# Mutating a helical minibinder against an aldolase

The starting design is a 79-residue minibinder that rests three helices on 4-hydroxy-4-methyl-2-oxoglutarate aldolase from Burkholderiales.

Target: MTFATADISDDDPDASRWCDAGLLDFGQRRTFWGQAVTLRVRDDHRAGIPICLEPGHGKVLVIDGHGSRGIALFGGTMASIAVRNGWAGAIVFGAIRDAREMATCELGVKALCTTPRSATVAAPFARDIAVRFGGVTFEPGDWVYADADGILVRDTEYRPAPFVYPG

Starting binder: MTKETYEQLMELFSEFSEKELDKVMEIMDEKMEKEVEKLAKENGTEPEDNQEVFVYEVLMENPSKLVEFIEKMKKEIKQ

In silico complex, binder last:
Amino acid sequence: MTFATADISDDDPDASRWCDAGLLDFGQRRTFWGQAVTLRVRDDHRAGIPICLEPGHGKVLVIDGHGSRGIALFGGTMASIAVRNGWAGAIVFGAIRDAREMATCELGVKALCTTPRSATVAAPFARDIAVRFGGVTFEPGDWVYADADGILVRDTEYRPAPFVYPG
Amino acid sequence: MTKETYEQLMELFSEFSEKELDKVMEIMDEKMEKEVEKLAKENGTEPEDNQEVFVYEVLMENPSKLVEFIEKMKKEIKQ
């Protein structure tokens, strides 16, 4: 599917919500889309590892890390596994690491920043729940569309205005 | 995966330091690549054509094998 978030926004402005989190691109895939699988963490990436091992089916992992910049929530090996298992991307409200490796990974990755640091303490997490950042809520199964201009979130899959054909 | 398998993996992962876990994940990734290549050879197809087959037929049908693999890695790395 080829799309631009600006076109989606213009075509269906009431159905598309803009995530105003200022995320940067780190993955090789700069345009990506899919249904959200949601995860909320606190400076502990480990809850995401089994999720990356599941069948992706073109889904997008949405990680609410509360905007923490100090501990990586997603890394190069997680990205490699996610690509292998058919994930389209990850959207991380927090930090990632292994940026050089991610730049060559065929995955969409948006995150706040990078850090070399990883978790040293286990922390609570929740998966498959609503997460909220950038002024929008991501529900499990919401459709996310990402490119250089940002991230749009929709309850339903984007469908270009149909060409009405009489028969 | 089932909730039970997810919780088992999380408990196992909690027993590793970050460096150990990173290594386990690297070995898992390498093993997955080799299994996909094996399936491609058996099926007469390209490795990338077999990625979803591996995930569904190996991981989804036999999630306990993933747990067993990690248990084995725990013993080897902790030595």
């Amino acid at each position: 599917m080829t799309f631009a978030t600006a076109d989606i926004s213009d075509d269906d402005p009431d159905a598309s919500r803009w995530c105003d989190a200022g995320l940067l691109d780190f993955g090789q895939r700069r345009t990506f889309w899919g249904q959200a699988v949601t995860l909320r963490v606190r400076d502990d990436h480990r809850a995401g590892i089994p999720i990356c091992l599941e069948p992706g089916h073109g889904k997008v992992l949405v990680i609410d890390g509360h905007g923490s910049r100090g501990i990586a929530l997603f890394g190069g090996t997680m990205a490699s596994i996610a690509v292998r298992n058919g994930w389209a991307g990850a959207i991380v409200f927090g930090a990632i690491r292994d940026a050089r490796e991610m730049a060559t990974c065929e995955l969409g990755v948006k995150a706040l920043c990078t850090t070399p640091r990883s978790a040293t303490v286990a922390a609570p997490f929740a998966r498959d729940i609503a997460v909220r950042f950038g002024g929008v809520t991501f529900e499990p199964g919401d459709w996310v569309y990402a490119d250089a201009d940002g991230i749009l979130v929709r309850d339903t899959e984007y469908r270009p205005a149909p060409f009405v054909y009489p028969g | 995966m089932t909730k039970e398998t997810y919780e088992q993996l999380m408990e196992l992962f909690s027993e590793f330091s970050e460096k150990e876990l990173d290594k386990v994940m690297e070995i898992m990734d390498e093993k997955m690549e080799k299994e996909v290549e094996k399936l491609a050879k058996e099926n007469g197809t390209e490795p990338e054509d077999n990625q979803e087959v591996f995930v569904y037929e190996v991981l989804m049908e036999n999630p306990s094998k993933l747990v067993e693999f990690i248990e084995k890695m725990k013993k080897e790395i902790k030595q």

Helix 1 lies over the target's Ala47, Pro50 and Phe125, helix 2 runs from its Arg97 past Ile49 and Ile81 to Arg84, and helix 3 meets its Pro55, His57 and Asn85. All structures and binding effects here are computed, not measured, and may be mistaken. Each mutant of the binder is compared with the reference, the best design so far.

## 1. Met1→Lys, Tyr56→Arg

Met1 rests on the target's Pro50 and Glu54; Tyr56 lies against its Pro55 and hydrogen-bonds to His57. The predicted effect is negative. Neither new residue holds a steady contact, suggesting that flexible cations replace this packing poorly.

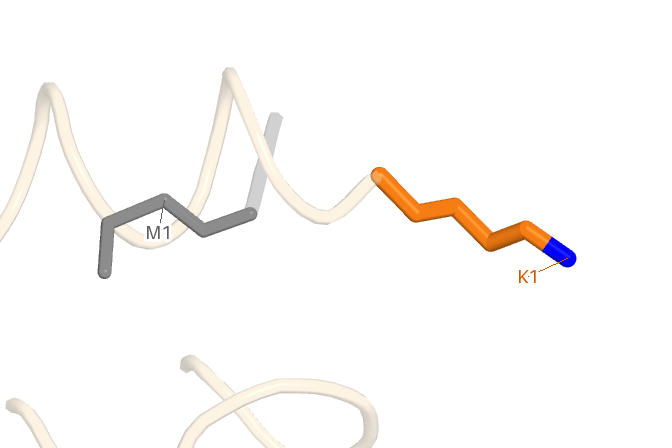
Met1→Lys with the old binder overlaid on the new pose, old side chain gray and new orange; target residues, blue in other close-ups, are too distant to draw. Only one of the repeated predictions is pictured each time, with dashes for its possible hydrogen bonds; a bond that most other predictions lack is treated as absent in the text.

## 2. Met25→Ile, Met28→Arg

In helix 2, Met25 contacts the target's Ile49, Thr77, Met78 and Ile81, and Met28 covers its Leu53. The modelled interface deteriorates sharply, leaving no reliable pose. A charge beside that leucine or a branched residue in the helix could be responsible.

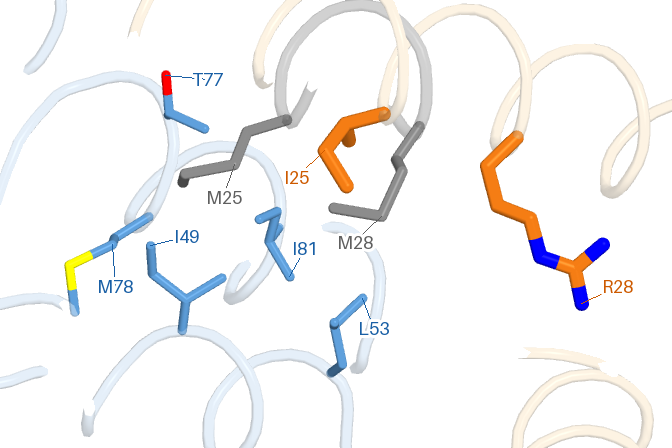
Met25→Ile and Met28→Arg with target Ile49, Leu53, Thr77, Met78 and Ile81.

## 3. Met25→Leu, Tyr56→Asp

Met25 sits among the target's Ile49, Thr77, Met78 and Ile81, and Tyr56 meets its Pro55 and His57. This is a predicted gain, and the mutant becomes the reference. Leu25 keeps both isoleucines, while Asp56 retains the proline contact and histidine hydrogen bond. Shorter side chains apparently suffice, though their contributions cannot be separated.

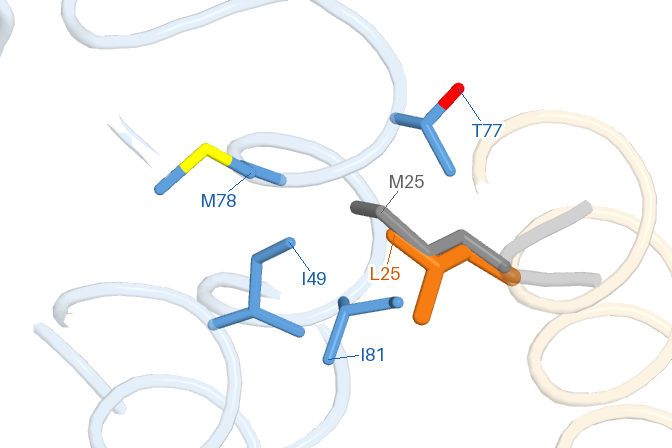
Met25→Leu with target Ile49, Thr77, Met78 and Ile81.

## 4. Ser14→Gln, Asp56→Pro

Ser14 in helix 1 grazes the target's Arg46; Asp56 hydrogen-bonds to its His57. The modelled interface deteriorates. Gln14 stays peripheral, and Pro56 touches target Pro55 but cannot make the hydrogen bond. Proline may also distort helix 3, since binder Val55 loses its own contact with Pro55.

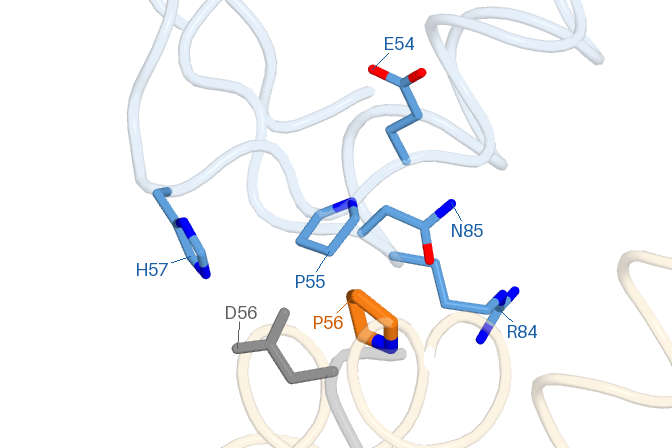
Asp56→Pro with target Glu54, Pro55, His57, Arg84 and Asn85.

## 5. Tyr6→Glu, Glu18→Trp

Tyr6 spans the target's Pro50, Phe125 and Arg127 and hydrogen-bonds to the Ala47 backbone. Glu18 pairs with target Arg46 and Arg97 and bonds to His45 and Ser118. A large predicted loss follows. Glu6 forms a salt bridge with Arg127 but gives up Phe125 and Ala47, while Trp18 packs broadly without the polar bonds. The new contacts seem a poor exchange.

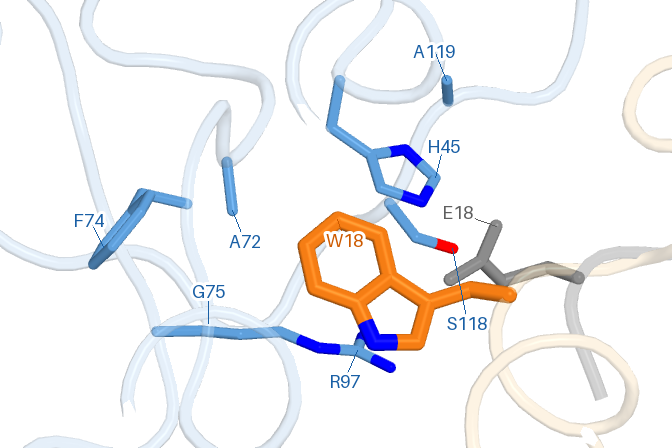
Glu18→Trp with target His45, Phe74, Arg97 and Ser118 among its neighbors.

## 6. Ser17→Ala, Met28→Val, Glu52→Leu

Ser17, in a loop, brushes the target's Arg46; Met28 covers its Leu53, and Glu52 lies against its His57. The predicted effect is strongly negative, with no trustworthy pose. Both mutants that replace Met28 end this way, hinting that it matters, although neither changes it alone.

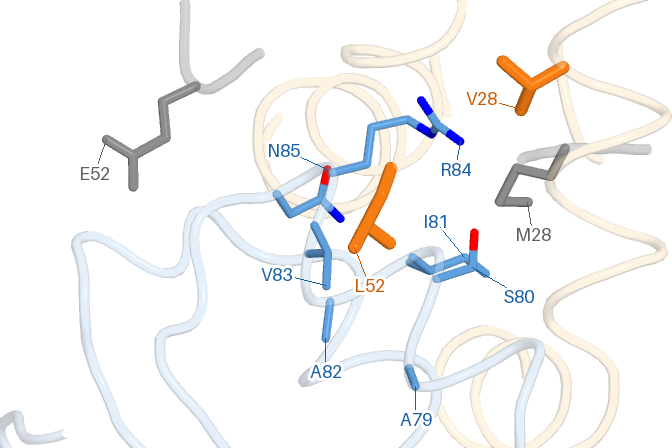
Glu52→Leu and Met28→Val, overlaid on the earlier design's pose, with target Ala79 through Asn85.

## 7. Met10→Val, Val55→Ala

Met10 contacts the target's Arg46, Ala47, Pro50 and Phe125; Val55 touches its Pro55 and Asn85. The modelled interface improves, and both mutations enter the reference. The smaller residues keep every partner except Arg46. Binder Tyr6 adds packing against target Ala47 and Ile51, and binder Phe13 reaches Leu53, so reduced bulk may let helix 1 settle closer.

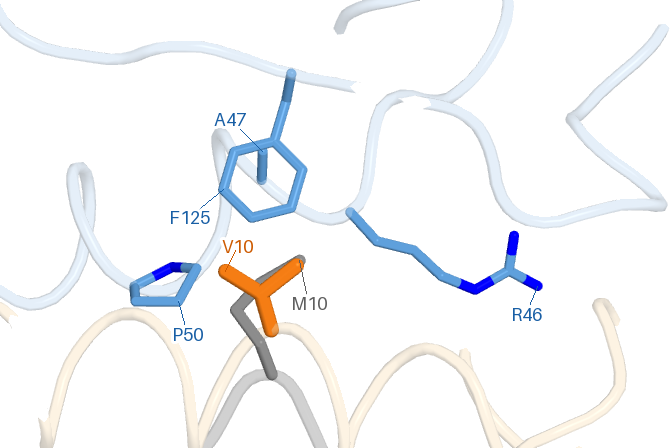
Met10→Val with target Arg46, Ala47, Pro50 and Phe125.

## 8. Met32→Phe

Met32, in helix 2, contacts the target's Leu53, Ile81 and Arg84. The predicted effect is essentially neutral, and the reference stands. Phe32 only skims Leu53, while hydrogen bonds elsewhere come and go. The methionine's packing appears dispensable.

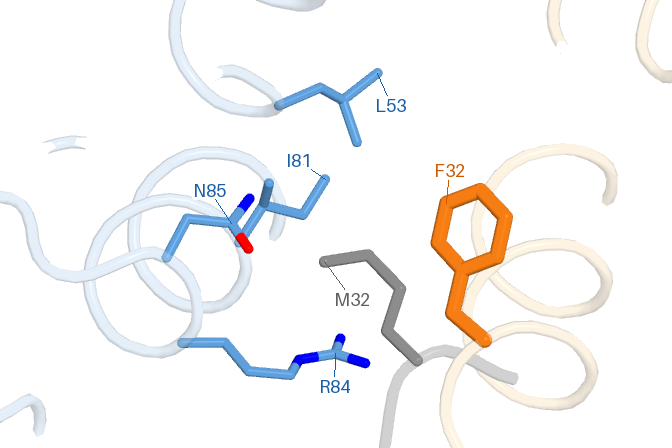
Met32→Phe with target Leu53, Ile81, Arg84 and Asn85.

## 9. Phe13→Trp, Glu18→Leu

Phe13 nestles among the target's Arg46, Ile49, Pro50 and Leu53, and Glu18 forms a salt bridge with its Arg97. The modelled interface deteriorates badly. Trp13 keeps only Ile49 and Pro50, and Leu18 touches target Ser118 and Ala119 without pairing with the arginine. An oversized ring and a missing charge are both plausible causes.

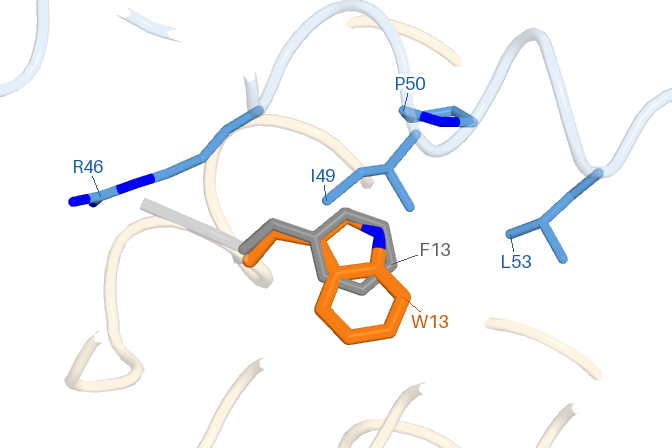
Phe13→Trp with target Arg46, Ile49, Pro50 and Leu53.

## 10. Leu25→Trp, Met32→Val

Leu25 now touches the target's Ile49 and Thr77, and Met32 its Leu53, Ile81 and Arg84. The modelled interface is about as good as before, so neither mutation is kept. Trp25 adds Ile81, whereas Val32 retains only Arg84. This stretch seems to tolerate nonpolar residues of different sizes.

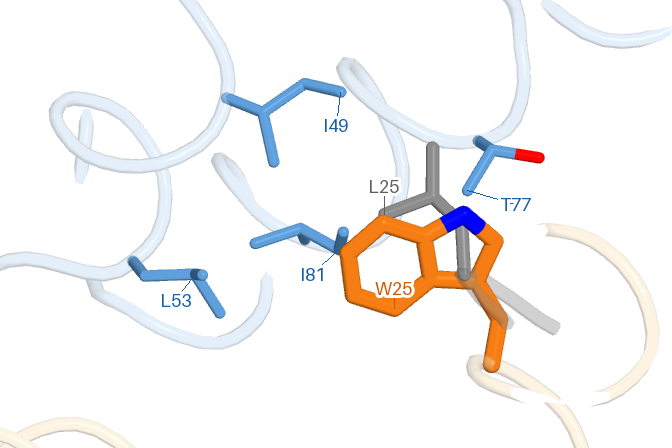
Leu25→Trp with target Ile49, Leu53, Thr77 and Ile81.

## 11. Leu9→Ala, Asp22→Pro, Glu52→Asp

Leu9 leans on the target's Pro50, Asp22 pairs with its Arg97, and Glu52 packs against its His57 and bonds to that residue's backbone. The result is a large predicted loss. Ala9 and Asp52 keep their partners, but Pro22 loses the salt bridge and merely grazes target Thr77. Proline may also disrupt helix 2.

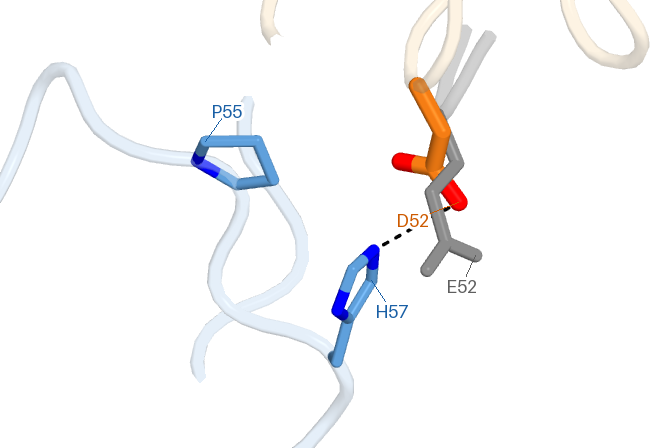
Glu52→Asp with target Pro55 and His57, the old binder overlaid on the new pose.

## 12. Tyr6→Glu, Val10→Thr, Val36→Leu

Tyr6 and Val10 share the target's Ala47, Pro50 and Phe125; Val36 in helix 2 has no stable partner. The predicted effect is negative. Glu6 holds only a salt bridge to target Arg127, Thr10 trades Pro50 for Arg46, and Leu36 reaches Arg84. Withdrawing nonpolar cover from Pro50 probably outweighs the additions.

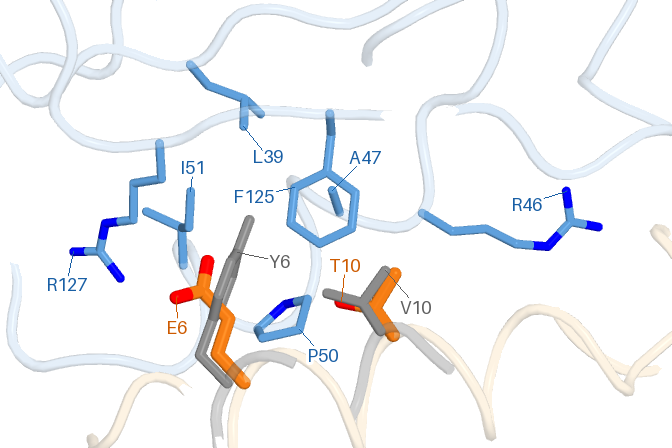
Tyr6→Glu and Val10→Thr with target Arg46, Ala47, Pro50, Ile51, Phe125 and Arg127.

## 13. Asp29→Met, Leu59→Thr, Met60→Gln

Asp29 bonds to the target's Ser80, pairs with Arg84 and touches Ile81. In helix 3, Leu59 skims target Leu53 and Asn85, and Met60 rests on Glu54 and Pro55. The mutant brings a predicted gain and becomes the reference. Met29 lies against Ile81 and Arg84, Thr59 contacts Leu53 and Glu54, and Gln60 hydrogen-bonds to Glu54. Methionine may suit the isoleucine better than a carboxylate does, but credit belongs to the set.

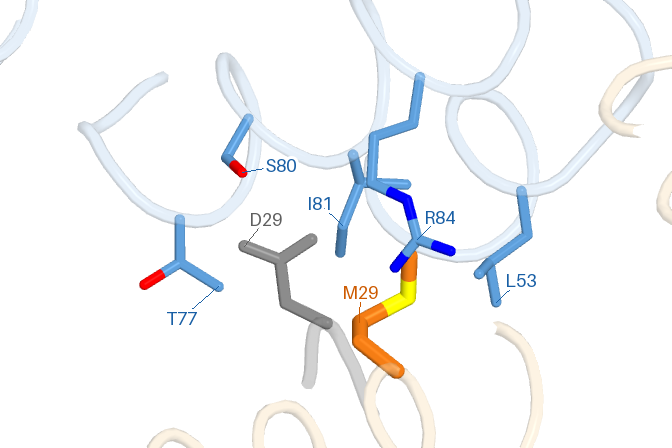
Asp29→Met with target Leu53, Thr77, Ser80, Ile81 and Arg84.

## 14. Leu9→Tyr, Met29→Ala, Glu52→Lys

Leu9 touches the target's Pro50, Met29 its Ile81 and Arg84, and Glu52 its His57, Asn85 and Gly86. The predicted effect is strongly negative. Tyr9 keeps Pro50, but Ala29 loses steady contact and Lys52 only brushes target Pro55. Alanine is probably too short, and lysine may be ill suited to the histidine.

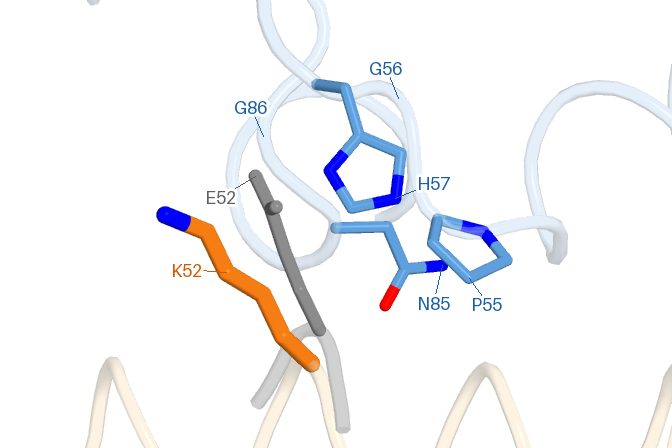
Glu52→Lys with target Pro55, Gly56, His57, Asn85 and Gly86.

## 15. Tyr6→Gln, Leu21→Lys

Tyr6 covers the target's Ala47, Pro50, Ile51, Phe125 and Arg127; Leu21 in helix 2 contacts its Arg46 and Ile49. The modelled interface deteriorates severely. Gln6 preserves the Ala47 backbone bond but loses Ile51 and Arg127. Lys21 bonds to target His45 yet leaves Arg46. Likely costs are the missing ring and a cation near an arginine.

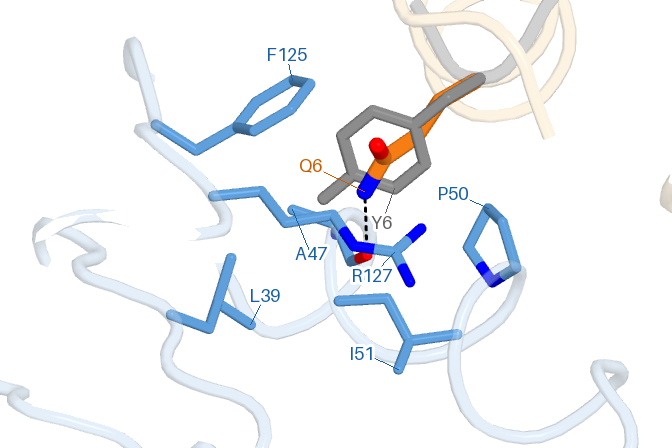
Tyr6→Gln with target Leu39, Ala47, Pro50, Ile51, Phe125 and Arg127.

## 16. Gln51→Arg

Gln51 in helix 3 lies against the target's Arg84. The predicted effect is positive, and the mutation is kept. Arg51 still packs on Arg84, despite their like charges. Arginines can stack, but the contacts do not clearly explain this gain.

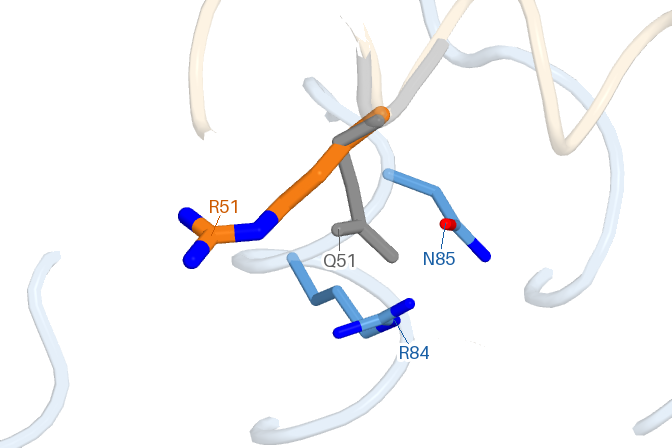
Gln51→Arg with target Arg84 and Asn85.

## What this target wants from a binder

The best design overall is mutant 16, carrying Met10→Val, Met25→Leu, Asp29→Met, Gln51→Arg, Val55→Ala, Tyr56→Asp, Leu59→Thr and Met60→Gln. Its interface is confidently modelled and shows a large predicted gain over the start.

Final binder: MTKETYEQLVELFSEFSEKELDKVLEIMMEKMEKEVEKLAKENGTEPEDNREVFADEVTQENPSKLVEFIEKMKKEIKQ

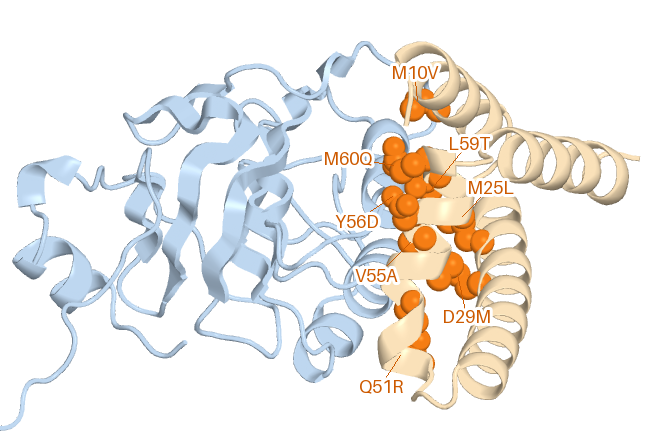
The final complex, with the target pale blue, the binder pale orange and side chains that differ from the start as orange spheres.

The predictions favor nonpolar cover around the target's Pro50: binder Tyr6 with its ring and hydroxyl, Leu9, a compact Val10 and Phe13. Along helix 2, they favor Leu21, Leu25, Met28 and Met29 against the target's Ile49, Leu53 and Ile81, with some latitude at binder positions 25 and 32.

At the edges, they favor binder Glu18 facing target Arg97 and His45, Glu52 beside target His57, and Arg51 against target Arg84. Small residues at binder positions 55 and 59 accompany predicted gains, as do Asp56 and Gln60, though these two hold no steady contact in the final model.

The predictions disfavor prolines at helical positions 22 and 56, replacing Tyr6, Met28 or Glu52, removing the charge at 18, and putting cations in place of nonpolar packing. Most of these mutations come in combinations, so the lessons for individual positions remain inferences.